Designing a minibinder against the tRNA methyltransferase TrmO

A tyrosine on a beta strand sits at the heart of this binding site, offering both an aromatic ring and a hydroxyl group. It belongs to TrmO, the tRNA (N6-threonylcarbamoyladenosine(37)-N6)-methyltransferase from Nitrososphaerota, and the sequence here may be one domain of that protein.

Target sequence: MFVKIGEVIHGFSDDYVRENSGRIEGYVRVFDEYAEGLEGIEEYSHLFLLSFLDKISEDKRRILKIKPRRLLRLGYSEEQLPEVGVLSSDSPIRPNPIGLTLVKLINREKTLLHVYGLDLFNKTPIIDIKPFRETYTTSEFKVPNWVMEYDRKQNRL

Starting minibinder, 88 residues: GSLEDVKKYVSFFRKNMERYEGVSDEESEELKEKAEELMEELLEAGEDGDEELAEELLEELMEAVIKYANYKIELREKKAKENGDDDQ

Modelled complex:
């Protein structure tokens, strides 16, 4: 059983978040009972947020293959969409709808983390925070072409 | 949260808003005023010991500060494009 340790707060609508994914500034508010766990966090410029995507219905958690419909916004047609396993994508439709989001930590006061880079709806539950470290990087990696095309058009790292 | 905590949060939000000072228009001033009003209400709730109201105002204030910040970023980008330097 995971516990909710905080939540996303920015006040934008879900549609605004969909249109501005990865470019949203806001707060992560950690609950006071977990405040001691934030000691030292300001020494990191970037954090991973682990969230629970609580709007995913039980029926959708049984889906194991999807077509990444985000590619339609990049000009793909329905026929061009690859069918992939959900565990080979970052789709919120998955058996455990856990989101992984990289954010920049702008500043902090107590349990309020001012961040940039959110792709999460307002009030999305946060279940964990892990610092970004160089050990998560590599100079050589390979992804499917559709991932490479999507990431390049989004100006992602 | 104590009144001391509320004061620290209000100071924190003022610093956050200062990051976006510069180019302004009427809407940015209205958004700034809204956030400042919420800061005053939050301080009053803290002085009154009304923890439930303070909690609600804190959330409203977070949203107001972000709305202001987002608007100011867009305004800066708009003004930068209007004043953009093409070396043509």
């Amino acid at each position: 059983m995971f516990v909710k340790i905080g939540e996303v707060i920015h006040g934008f609508s879900d549609d605004y978040v969909r249109e501005n994914s990865g470019r949203i500034e806001g707060y992560v508010r950690v609950f006071d009972e977990y405040a001691e766990g934030l000691e030292g966090i300001e020494e990191y410029s970037h954090l991973f947020l682990l969230s629970f995507l609580d709007k995913i219905s039980e029926d959708k958690r049984r889906i194991l293959k999807i077509k990444p419909r985000r590619l339609l916004r990049l000009g793909y047609s329905e026929e061009q969409l690859p069918e992939v396993g959900v565990l080979s994508s970052d789709s919120p439709i998955r058996p455990n709808p856990i989101g992984l989001t990289l954010v920049k930590l702008i500043n902090r006061e107590k349990t309020l983390l001012h961040v940039y880079g959110l792709d999460l709806f307002n009030k999305t539950p946060i279940i964990d925070i892990k610092p970004f470290r160089e050990t998560y990087t590599t100079s050589e990696f390979k992804v499917p072409n559709w991932v490479m095309e999507y990431d390049r058009k989004q100006n992602r790292l | 949260g104590s009144l001391e905590d509320v004061k620290k949060y209000v100071s924190f939000f003022r610093k956050n808003m200062e990051r976006y000072e510069g180019v302004s228009d009427e809407e940015s001033e209205e958004l700034k005023e809204k956030a400042e009003e919420l800061m005053e209400e939050l301080l009053e709730a803290g002085e009154d010991g009304d923890e439930e109201l303070a909690e609600e105002l804190l959330e409203e204030l977070m949203e107001a500060v972000i709305k202001y910040a987002n608007y100011k970023i867009e305004l800066r980008e708009k003004k930068a494009k209007e004043n953009g330097d093409d070396d043509q």

That tyrosine is Y27. The binder's first helix lies against it and the target's stretch from I106 to H114. The third helix reaches Y27 too, along with the target's I9 to F12 and the strand running from E25 to R29.

Every structure and effect described here comes from computation, and none has been confirmed by experiment. Each design adds a single mutation to the incumbent, the best binder so far, and is judged against it.

1. Carrying K8M, the binder is predicted to bind worse than the incumbent. The lysine, in the first helix, only grazes the target's E109. Methionine settles against that glutamate, while the binder's R19 loses touch with the target's I106. Closer contact is not necessarily an improvement, though these changes do not establish why the design suffers. The starting sequence stays.

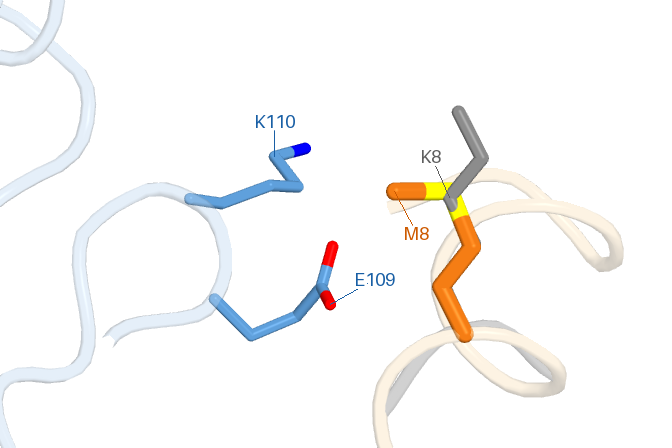
K8M beside the target's E109 and K110, with the old side chain in gray, the new one in orange and target residues in blue. Throughout, dashed lines are the polar contacts of just the one model drawn; the discussion ignores those that don't recur across predictions.

2. Y20F probably leaves the binder holding the target much less tightly. In the first helix, Y20 makes a hydrogen bond to the target's E25. Phenylalanine keeps the ring but lacks the hydroxyl, and the complex can no longer be modelled reliably. Since so little else changes, the hydrogen bond appears important, and the tyrosine is retained.

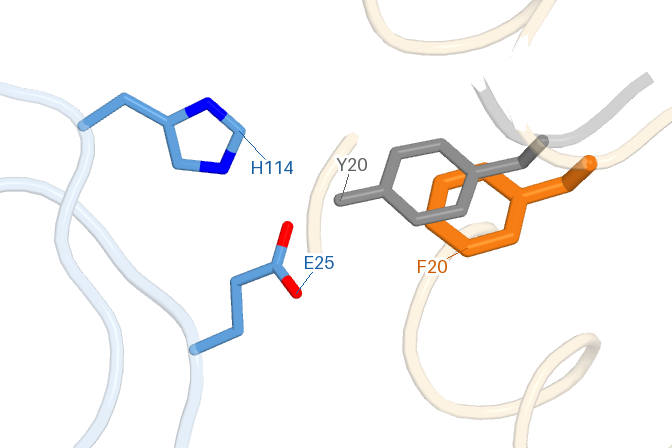
Y20F with the target's E25 and H114.

3. The Y9L variant, modelled in complex with the target, is seemingly a far weaker binder. The first helix's Y9 spreads across the target's E109, K110 and L112, whereas leucine reaches only E109. The binder's D5 also stops resting against K110. A broad ring seems to cover this patch in a way that a shorter, branched side chain cannot, so Y9 stays.

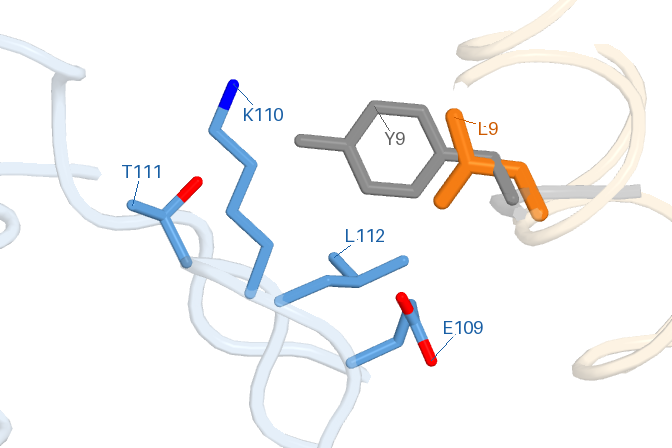
Y9L with the target's E109, K110, T111 and L112.

4. With I66R, predicted binding goes down sharply. This isoleucine in the third helix is surrounded by the target's H10, F12, E25, G26 and Y27. The arginine design has no trustworthy bound arrangement, so its contacts cannot be read. A long, charged side chain is plausibly hard to fit into so enclosed a spot, even with a glutamate nearby. The mutation is dropped.

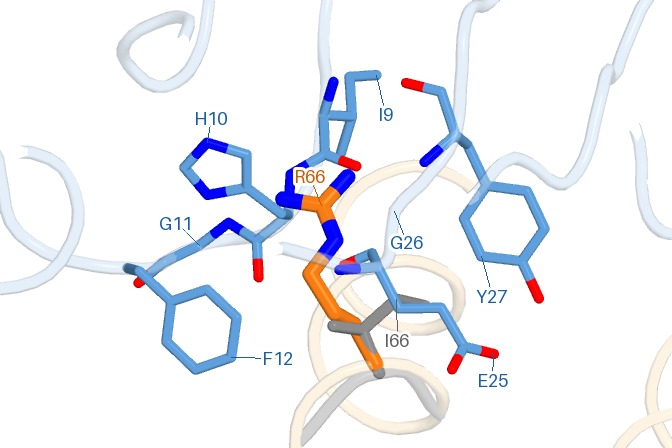
I66R laid onto the earlier design's pose, among the target's H10, F12, E25, G26 and Y27.

5. F12V yields a binder expected to grip the target far less firmly than the incumbent. The binder's F12, in the first helix, lies across the target's Y27, N107, R108, E109 and L112. With valine, the model finds no convincing way to dock. Valine is hydrophobic too, but it is probably too small to replace the ring, and it is less comfortable in a helix. The phenylalanine remains.

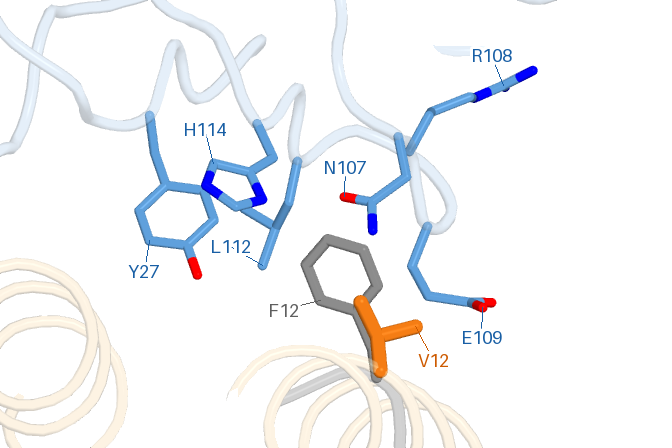
F12V superimposed on the earlier design's pose, near the target's Y27, N107, R108, E109 and L112.

6. Carrying I73R, the binder is predicted to bind better than the incumbent. The isoleucine, late in the third helix, just brushes the target's E25, and arginine makes no consistent contact with the target. The binder's N16 even loses its hydrogen bond to the target's Y27, and the binder's R19 parts from I106. These contacts do not explain the gain, although a positive charge may suit the neighbourhood of E25. This design becomes the incumbent.

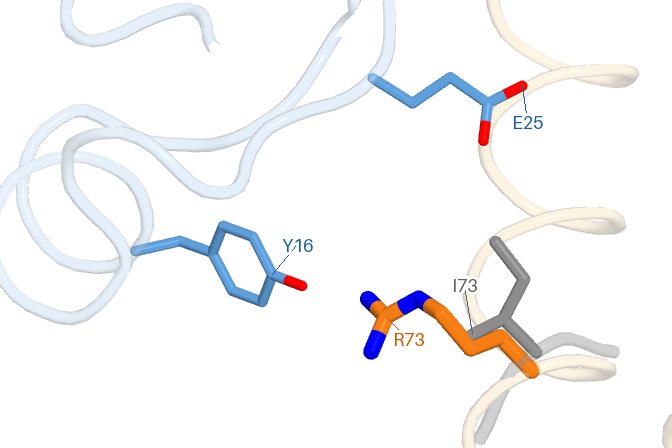
I73R with the target's Y16 and E25.

7. K8F probably leaves the binder attached much less tightly. In the new incumbent, K8 rests against the target's E109, and phenylalanine trades that contact for one with K110. The binder's N16 and R19 regain their links to the target's Y27 and I106, yet the design still falls well behind. The ring may sit awkwardly here, but the contacts offer no clear cause. K8 is kept.

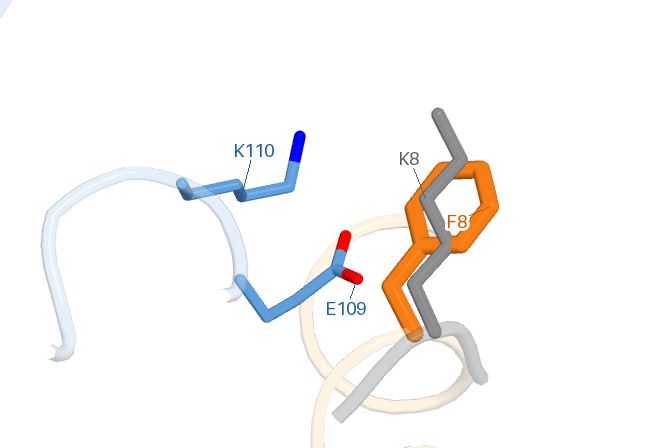
K8F with the target's E109 and K110.

8. Modelled with the target, the K8N variant is seemingly no different as a binder. The short, neutral asparagine hardly reaches the target's E109, which the lysine leans on. This suggests that neither that contact nor the positive charge is essential at position 8. With nothing gained, the incumbent stands.

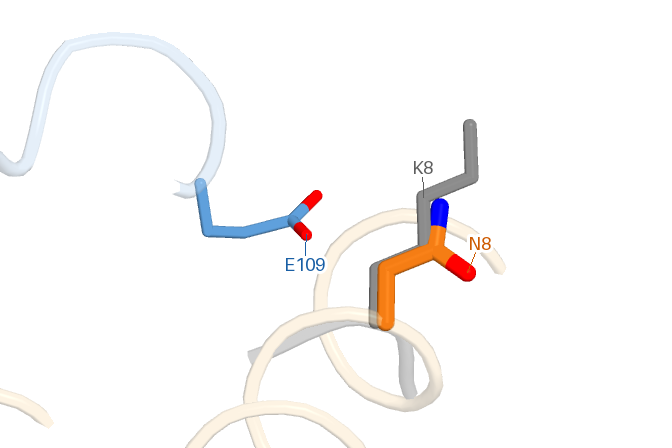
K8N beside the target's E109.

9. With E63Q, predicted binding stays about where it is. Glutamate and glutamine both lie against the target's G11 from this position in the third helix. They have nearly the same shape, so the contact seems to make little use of the negative charge. The incumbent keeps E63.

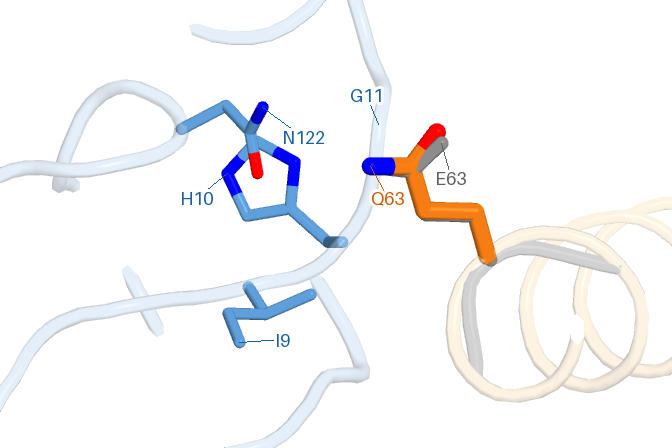
E63Q with the target's I9, H10, G11 and N122.

10. E74D yields a binder that, in the model, grips the target less firmly than the incumbent. Toward the end of the third helix, E74 skims the target's Y16. Aspartate touches Y16 and R23 just as faintly, and the binder's N70 gains a contact with the target's E25. The contacts leave the decline unexplained, though aspartate's shorter reach or poorer helix propensity could contribute. E74 stays.

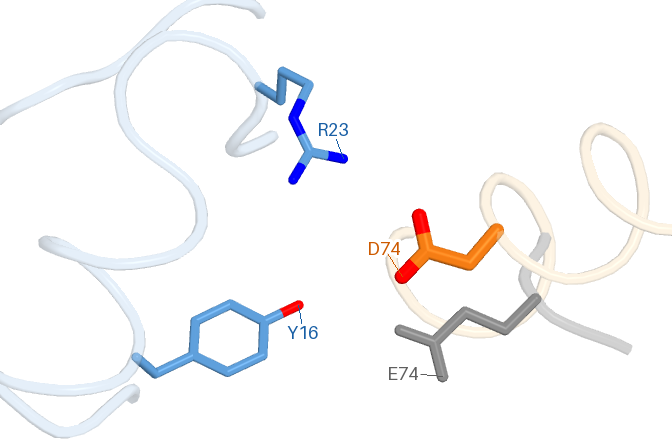
E74D with the target's Y16 and R23.

11. Carrying I66Y, the binder is predicted to bind far worse than the incumbent. Tyrosine keeps the target's H10 and Y27 and picks up I9 and G11, but gives up the target's F12, E25 and G26. The binder's N16 and R19 recover their contacts with Y27 and I106. However, its D5 no longer rests on K110, its Y9 leaves L112, and its E55 loses the salt bridge to R29. Together with I66R, this suggests that excess bulk here disturbs how the whole binder sits. The mutation is discarded.

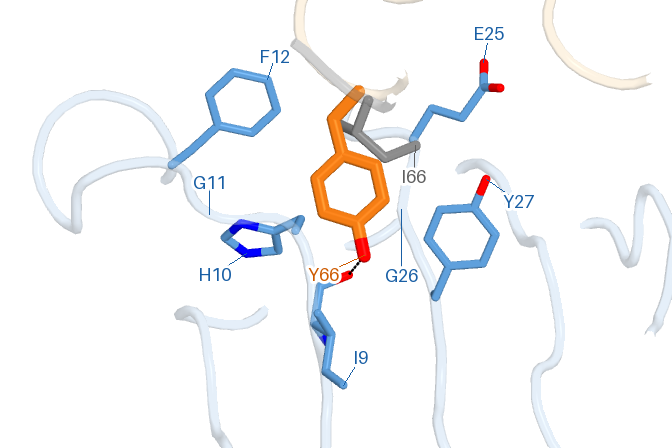
I66Y among the target's I9, H10, G11, F12, E25, G26 and Y27.

12. K8I probably leaves the binder holding the target about as tightly as before. Isoleucine touches both E109 and K110 on the target, and the binder's N16 and R19 again reach Y27 and I106. Since isoleucine is tolerated while methionine and phenylalanine are not, hydrophobicity alone cannot account for the behaviour of position 8. The lysine remains.

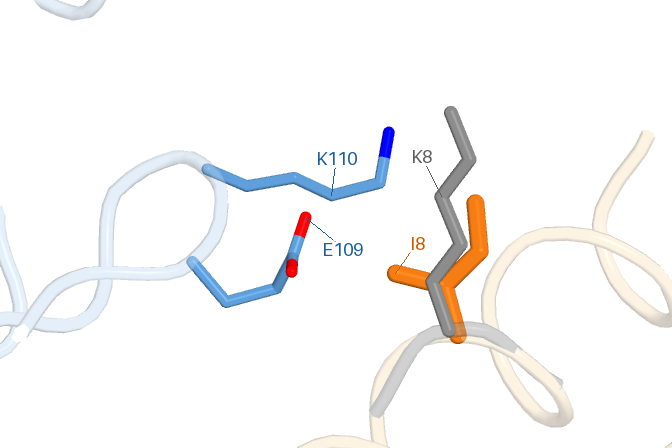
K8I with the target's E109 and K110.

13. The E55G variant, modelled in complex with the target, is seemingly a weaker binder. E55, early in the third helix, forms a salt bridge with the target's R29. Glycine makes no lasting contact, and the return of the bond from the binder's N16 to the target's Y27 does not compensate. The missing charge pair is a likely cause, and glycine may also loosen the helix. The incumbent is unchanged.

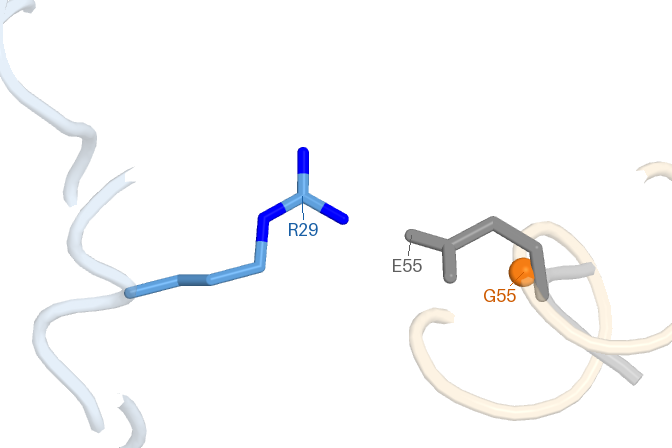
E55G beside the target's R29.

14. With E55D, predicted binding goes up. Aspartate preserves the salt bridge to the target's R29 with a side chain one carbon shorter. The binder's N16 bonds to the target's Y27 again, and the binder's E59 comes to rest against I9. Read alongside E55G, this suggests that the acid matters and that a shorter one lets the helix seat better. This design, which also carries I73R, becomes the incumbent.

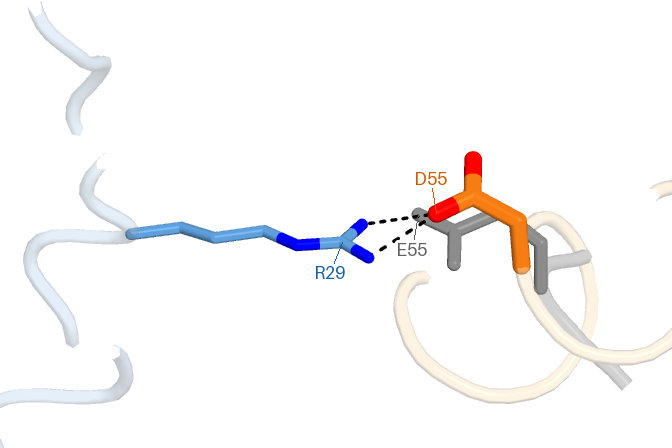
E55D beside the target's R29.

15. I66A yields a binder expected to grip the target more firmly than the incumbent. Of the target residues surrounding the isoleucine, alanine touches only H10, and the binder's N70 loses its hydrogen bond to the target's Y16. In exchange, the binder's R19, Y20 and E63 gain close contacts with the target's I106, E25 and H10, respectively. A small, helix-friendly residue may let the surfaces draw together, which fits the poor showing of arginine and tyrosine here. The mutation is carried forward.

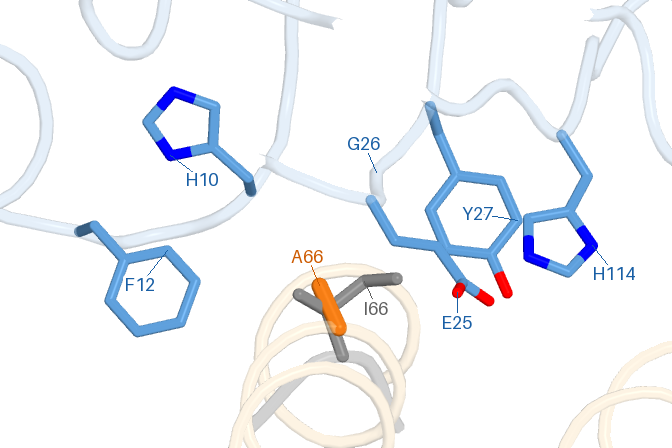
I66A with the target's H10, F12, E25, G26, Y27 and H114.

The best design overall combines E55D, I66A and I73R. It is predicted to bind far better than the starting sequence, and its interface is modelled with confidence.

Final sequence: GSLEDVKKYVSFFRKNMERYEGVSDEESEELKEKAEELMEELLEAGEDGDEELADELLEELMEAVAKYANYKRELREKKAKENGDDDQ

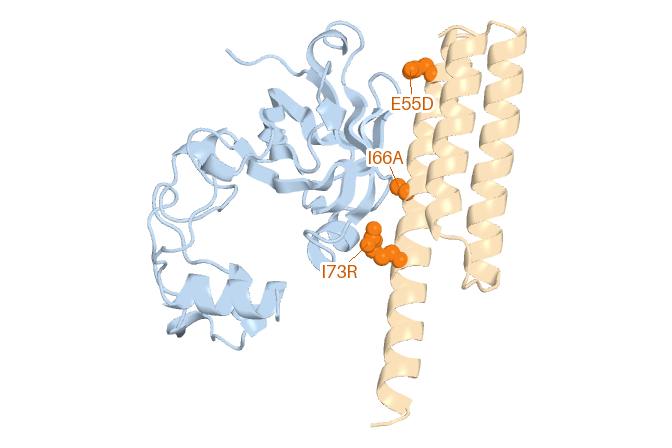
The whole final complex, with the target in pale blue, the binder in pale orange and the side chains that differ from the start as orange spheres.

In this complex, the binder's R73 forms a salt bridge with the target's E25 and lies against Y116, neither of which appears when the arginine is first introduced. The binder's N70 bonds to the backbone of E25, and its E74 bonds to the target's Y16.

For this target, the predictions favor aromatic rings at binder positions 9 and 12, covering the surface around the target's E109 and L112, and a tyrosine at 20 to hydrogen-bond with E25. They also favor a short acid at 55 facing R29, a small residue at 66 beside H10, and arginine at 73 near E25. The binder's F13 and M62 against the target's Y27 and L112, its N16 among Y27, N107 and H114, and its D5 paired with K110 also support the modelled interface, though none is tested by mutation.

Position 63 accepts glutamine, and position 8 accepts asparagine or isoleucine, without predicted benefit. The changes to avoid, according to the models, are smaller aliphatic residues at 9 or 12, loss of the hydroxyl at 20, glycine at 55, aspartate at 74, methionine or phenylalanine at 8, and long or bulky side chains at 66.